Tuning a nanobody against a DUF4242 domain-containing protein

The target is a DUF4242 domain-containing protein from a gammaproteobacterium of uncertain classification, and the sequence used may be just one domain of it.

Target sequence: MYVAIRHEISDSNAFWEKASSFVIPPDIKLLYSFPNQDGAKGNCLWEAESVAAVKKFVEGNLGQFSINEYYEVNPNNSIGIQ

The binder is a 121-residue nanobody (VHH), starting from this sequence: QVQLQESGGGLVQAGGSLRLSCTYSGQISNIIKLGWFRQAPGKERETVATILVYATGTQYADAVKGRFTISRDNAKDTVYLEMNSLKPEDTAVYYCASKLFGSRTGEWDNWGQGTQVTVSS

Predicted structure:
């Protein structure tokens, strides 16, 4: 399944520093990352078995630096996911 | 793959300055962090400076703080190391490296061949 995240990032340097250092576990896969120009906002797409698996990893590593919204993507009504 | 190419090394007297350049090419959209490293003969490779790609943060080794500056030029896909007040202990091969976003190992993924910096007393 696919999980989208919208990040509102309160501490860009801390957030992106942590993102450069974490090791993604084998049960989730980062497909896309779309940061804005100043690194204060970002959108990501993940492949995983559940929203909970992605949320656990992202909140555990990045949750103190951002407010994150998670939702399951509908691949049948999406463009570019194949 | 990302390819990294260093330039700007050479021989300089103590107290002098050099500017190293590293041009990166290939699949560069995944780069999240860039860095300069150095290795003196008989020593392990050490971090000199790093810079974030998606933010402004930089980090420096204590031995180079206040003397060295890392910067990027996104239009030229180039990261720089401006070295001032050089000392003989700065003599090393300097390497540019990139770290890719989403790495499963957390390691620096791509390395240049290095450029020699020699600081004479």
């Amino acid at each position: 399944m696919y999980v989208a995240i919208r990040h509102e990032i309160s501490d860009s340097n801390a957030f992106w520093e942590k993102a450069s250092s974490f090791v993604i576990p084998p049960d989730i896969k980062l497909l896309y990352s779309f940061p804005n120009q100043d690194g204060a906002k970002g959108n990501c797409l993940w492949e995983a078995e559940s929203v909970a698996a992605v949320k656990k990893f992202v909140e555990g590593n990045l949750g103190q630096f951002s407010i994150n919204e998670y939702y399951e993507v509908n691949p049948n009504n999406s463009i570019g996911i194949q | 793959q990302v390819q990294l190419q260093e330039s700007g090394g050479g021989l300089v007297q103590a107290g002098g300055s050099l500017r190293l350049s590293c041009t990166y090419s290939g699949q560069i959209s995944n780069i999240i962090k860039l860095g300069w490293f150095r290795q003196a003969p008989g020593k392990e490779r050490e971090t000199v400076a790093t810079i974030l790609v998606y933010a402004t943060g930089t980090q420096y080794a204590d031995a180079v703080k206040g003397r060295f500056t890392i910067s990027r030029d996104n239009a030229k896909d180039t990261v720089y190391l401006e070295m001032n007040s050089l000392k003989p202990e700065d003599t090393a091969v300097y390497y540019c490296a990139s770290k890719l976003f989403g790495s499963r190992t957390g390691e620096w993924d791509n390395w240049g061949q290095g450029t020699q910096v020699t600081v004479s007393s």

The site spans a helical stretch from target S12 to S20, the loop from F22 to I28, and strand residues including L30, S33 and P35. At the start, the nanobody's CDR1 and CDR2 loops lie mainly against the helix, while CDR3 reaches toward the loop and strands. Residues are numbered sequentially along each chain, not by an antibody scheme.

All structures and binding outcomes here are predictions from modeled interfaces, not measurements. Each variant adds a mutation to the current lead, the best design so far, and is compared with it.

Variant 1. Y54V replaces a CDR2 tyrosine that rests against target W16 and P35. Predicted binding stays about the same, so the starting design remains the current lead. Valine keeps both contacts, and binder R104 gains hydrogen bonds to the backbone of target I24 and I28. A small nonpolar side chain apparently covers this patch about as well as a ring does.

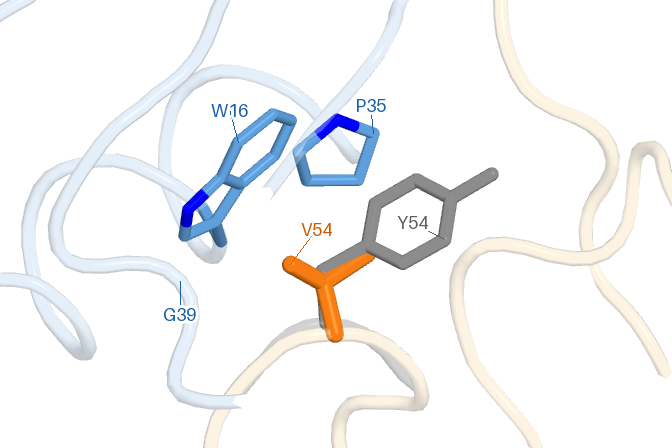
Y54V is shown with the old side chain in gray, the new one in orange, and target W16, P35 and G39 in blue. Here and below, any dashes link polar atoms that lie close in one sampled model; the text counts only contacts that most of the models share.

Variant 2. Y54R puts arginine in place of the same tyrosine, next to target W16 and P35. The mutation is predicted to strengthen binding and is carried forward. Arginine keeps those contacts and adds a hydrogen bond to target S33. Its hydrocarbon stem can lie along the rings while its tip reaches a polar partner, which probably explains the gain.

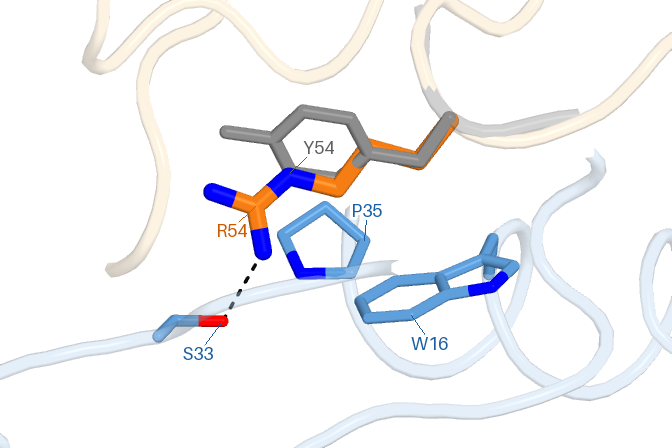
Y54R is shown with target W16, S33 and P35.

Variant 3. A55G removes a CDR2 methyl group nestled among target S12, N13 and W16. This is predicted to destabilize the complex severely, and alanine stays. The model finds no reliable placement for the variant, so its contacts cannot be read. Glycine may both leave a gap and loosen the loop whose next residues, binder T56 and G57, hydrogen-bond to target N13.

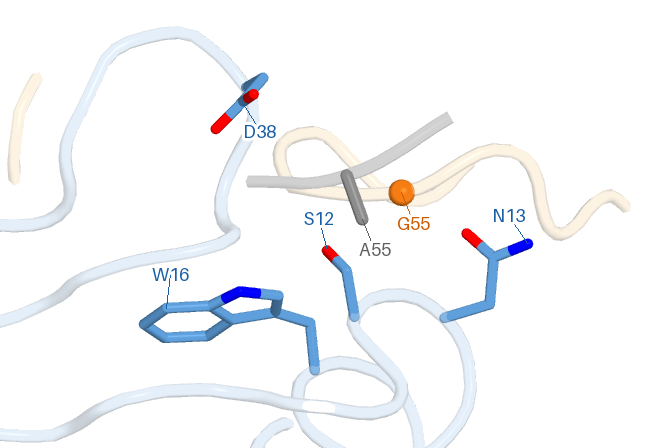
A55G is shown with target S12, N13, W16 and D38.

Variant 4. I32D exchanges a CDR1 isoleucine, here in contact with target A19 and S20, for aspartate. Binding is predicted to weaken greatly, and the mutation is dropped. No trustworthy binding arrangement emerges. A likely reason is the cost of stripping water from a carboxylate to press it against a stretch of helix with no positive charge.

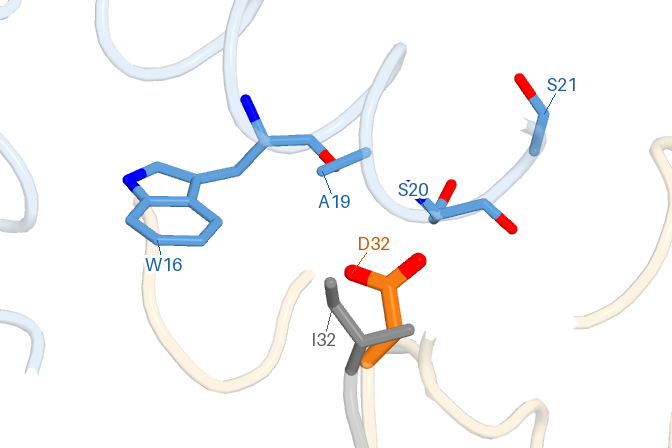
The I32D variant is laid onto the earlier design's pose, with target W16, A19, S20 and S21.

Variant 5. S103W enlarges a CDR3 serine that only grazes target F22 and V23. The predicted stability of the complex is essentially unchanged, and serine is kept. Tryptophan makes no consistent contact with the target, suggesting that its large surface goes unused.

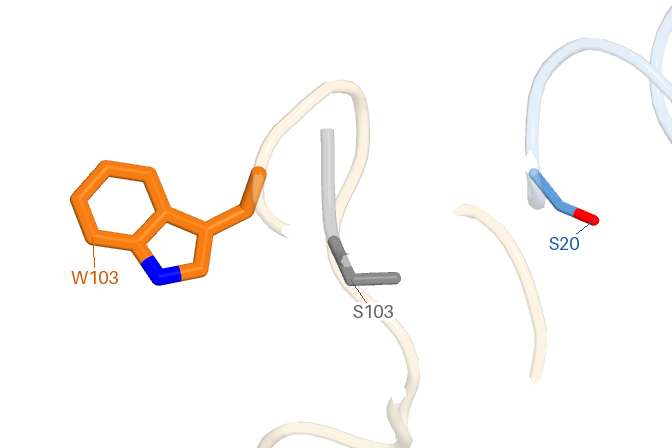
S103W is shown with target S20.

Variant 6. L52S shortens a CDR2 leucine that lies against target N13, W16 and E17. The prediction is a sharply destabilized complex, so leucine remains. The variant cannot be positioned with confidence. Serine is probably too small and polar to cover the helix face as leucine does.

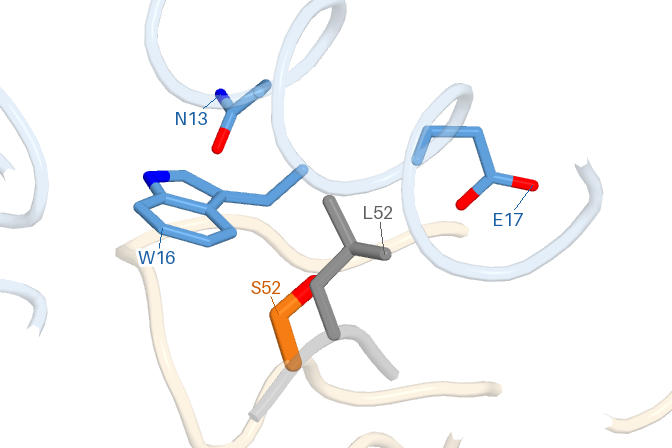
L52S is shown with target N13, W16 and E17.

Variant 7. F101W expands a CDR3 phenylalanine that touches target F22 and L30 in the current lead. It is predicted to weaken binding and is set aside. Tryptophan keeps those neighbors and also reaches target W16 and A19, so the contacts alone do not explain the loss. The larger ring system may fit awkwardly between helix and strand.

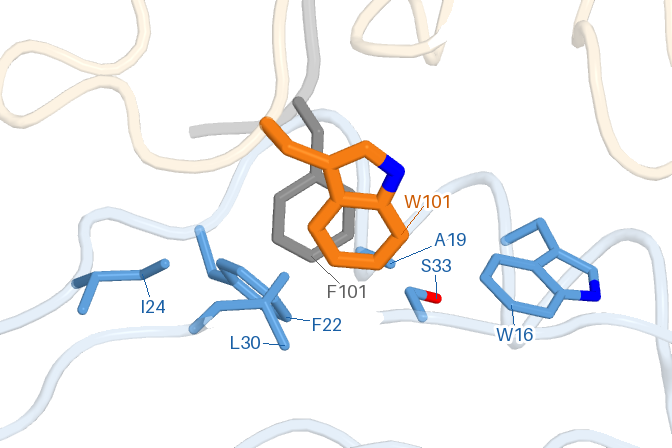
F101W is shown with target W16, A19, F22, I24, L30 and S33.

Variant 8. R54G removes the arginine side chain that meets target W16 and P35 and hydrogen-bonds to S33. A large loss of predicted binding follows, and arginine is retained. The model gives no dependable pose. Since valine can stand in for tyrosine here, the position seems to need some side chain against W16 and P35, although glycine's flexibility could also contribute.

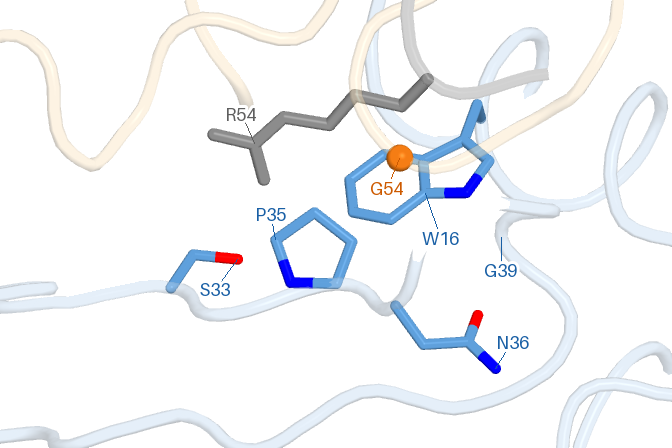
R54G is shown with target W16, S33, P35, N36 and G39.

Variant 9. G106P changes a CDR3 glycine that has no persistent contact with the target. Proline is predicted to stabilize the complex and joins Y54R in the current lead. It settles against target V23. Elsewhere, binder I32 and F101 gain contact with target W16, and binder K33 forms a hydrogen bond to target S20. Proline restricts the backbone, so it may hold CDR3 in a favorable shape as well as supplying nonpolar surface.

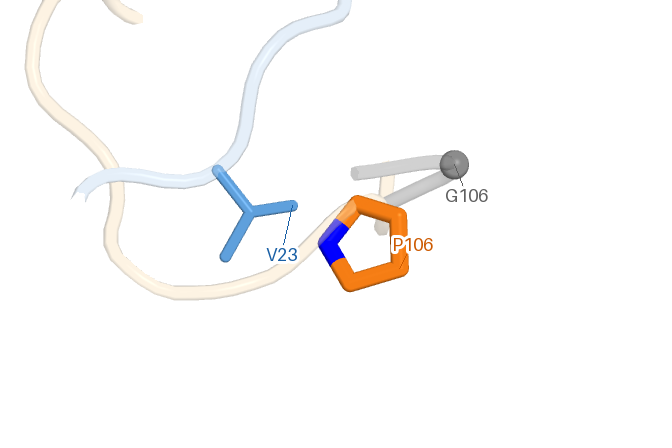
G106P is shown with target V23, with the old binder laid onto the new pose.

Variant 10. F101I replaces the phenylalanine that now touches target W16, A19, F22, L30 and S33. The change is predicted to strengthen binding, and the current lead now carries Y54R, G106P and F101I. Isoleucine retains only the contact with L30, while binder R104 comes to rest against target I24. A more compact side chain may let CDR3 sit more comfortably along the target loop. Touching more residues need not mean fitting better.

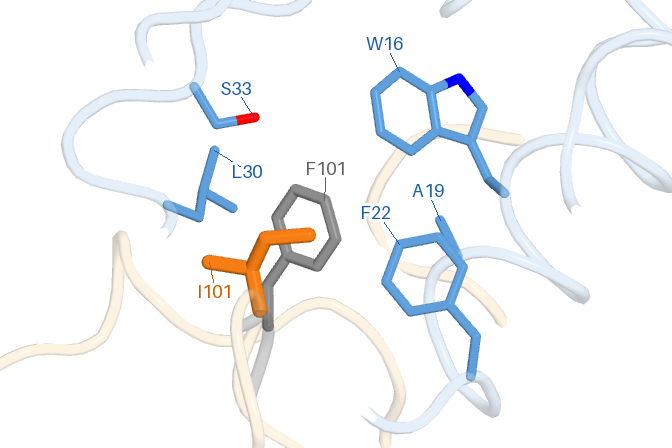
F101I is shown with target W16, A19, F22, L30 and S33.

Variant 11. L52S is tested in this updated background, where leucine still covers target N13, W16 and E17. It is predicted to weaken binding drastically and is not kept. Serine hydrogen-bonds to target E17, and binder A55 picks up contact with E17 while losing target S12. Binder I32 loses target W16, and binder G57 loses its backbone hydrogen bond to target N13. Leucine's bulk appears to seat its neighbors on the helix, a role the new polar contact does not replace.

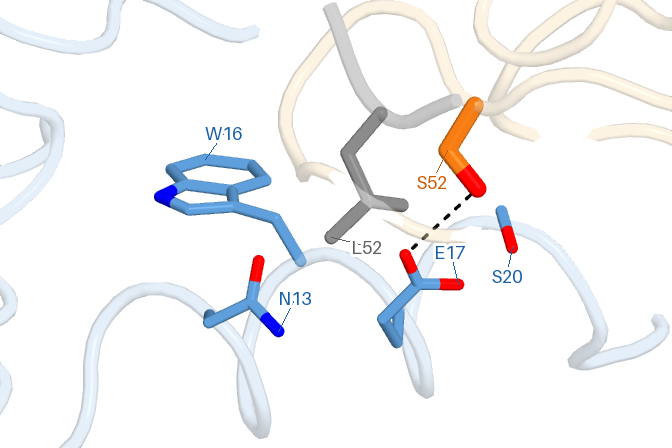
L52S is shown with target N13, W16, E17 and S20.

Variant 12. I101W swaps the isoleucine beside target L30 for tryptophan. The complex is predicted to be strongly destabilized, so isoleucine stays. Tryptophan touches target L30 and L31, but binder R104 loses its contact with target I24. Taken with variants 7 and 10, this suggests that bulk at position 101 interferes with the fit of CDR3.

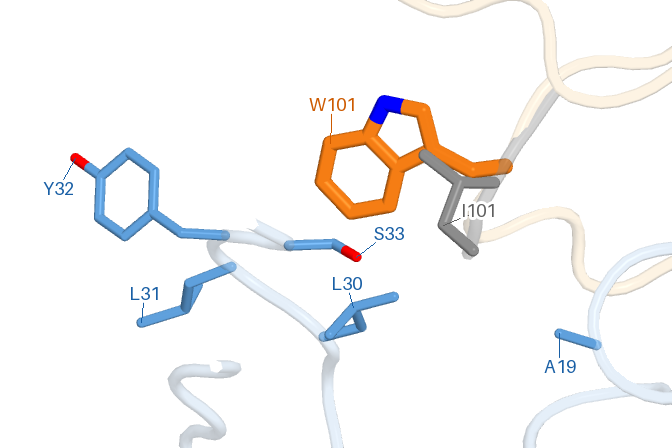
I101W is shown with target A19, L30, L31, Y32 and S33.

Variant 13. Q59D alters a CDR2 glutamine that just brushes target E17. Predicted binding is little affected, and the current lead stands. Aspartate has no lasting contact with the target, and probably sits too far from E17 for their like charges to matter much.

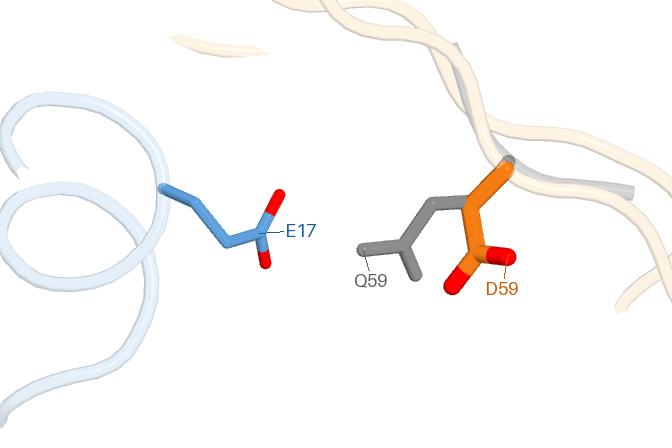
Q59D is shown with target E17.

Variant 14. R104Q replaces a CDR3 arginine that leans on target I24 and hydrogen-bonds to the backbone of P25 and I28. The complex is predicted to be about as stable as before, and arginine is left in place. Glutamine keeps the I24 contact without those hydrogen bonds. They may contribute little overall, perhaps because water can satisfy the same groups.

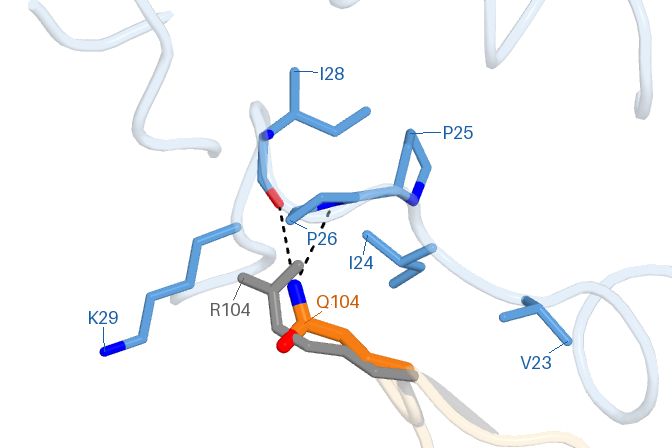
R104Q is shown with target V23, I24, P25, P26, I28 and K29.

Variant 15. T105W places tryptophan at a CDR3 threonine in only marginal contact with target V23. This is predicted to weaken binding substantially, and the mutation is discarded. With no credible pose to inspect, the cause is uncertain, though the large side chain could crowd the target or reshape CDR3.

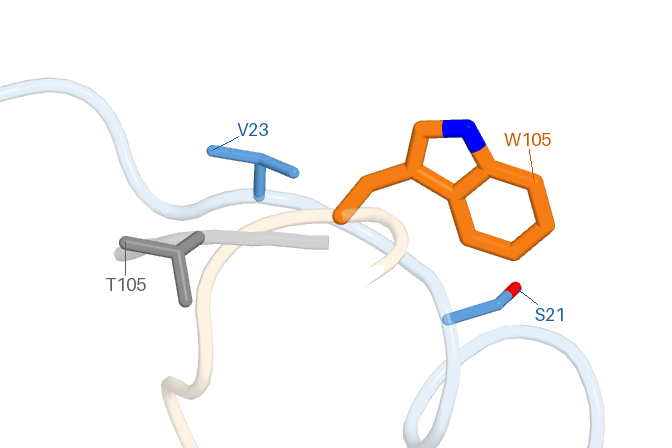
The T105W variant is laid onto the earlier design's pose, with target S21 and V23.

Variant 16. R54T shortens the arginine that contacts target W16 and P35 and hydrogen-bonds to S33. Threonine is predicted to destabilize the complex, so the current lead is unchanged. It preserves the W16 and P35 contacts but lacks the bond to S33. This supports the inference that arginine's advantage over tyrosine and threonine comes from reaching S33.

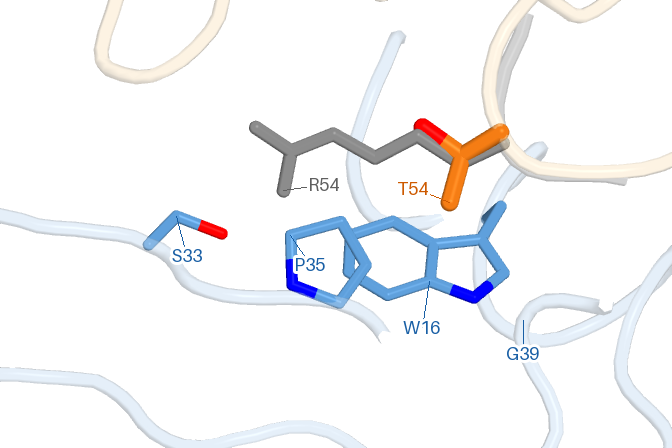
R54T is shown with target W16, S33, P35 and G39.

The best design overall is variant 10, combining Y54R, F101I and G106P. Its interface is modeled with confidence, and it is predicted to bind far more strongly than the starting design.

Final sequence: QVQLQESGGGLVQAGGSLRLSCTYSGQISNIIKLGWFRQAPGKERETVATILVRATGTQYADAVKGRFTISRDNAKDTVYLEMNSLKPEDTAVYYCASKLIGSRTPEWDNWGQGTQVTVSS

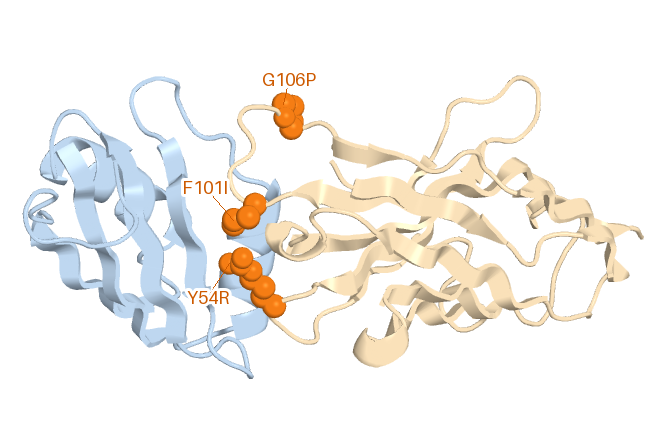
The whole final complex is shown with the target in pale blue, the binder in pale orange, and side chains that differ from the start as orange spheres.

Against this target, the predictions favor close nonpolar coverage of the helix around W16, supplied by binder I32, L52 and A55. At binder position 54 they favor arginine, which both lies against target W16 and P35 and hydrogen-bonds to S33. Polar contacts accompany this core: binder K33 forms a salt bridge with target E17, and binder T56 and G57 hydrogen-bond to target N13, although no variant tests these positions.

In CDR3, the predictions favor a compact hydrophobic residue at 101 against target L30, and proline at 106 against target V23. Binder positions 59, 103 and 104 tolerate the substitutions tried, and the final model's hydrogen bond from binder S103 to target I24 uses only backbone atoms. The predictions argue against aspartate at binder position 32, serine at 52, glycine at 54 or 55, threonine in place of R54, and tryptophan at 101 or 105.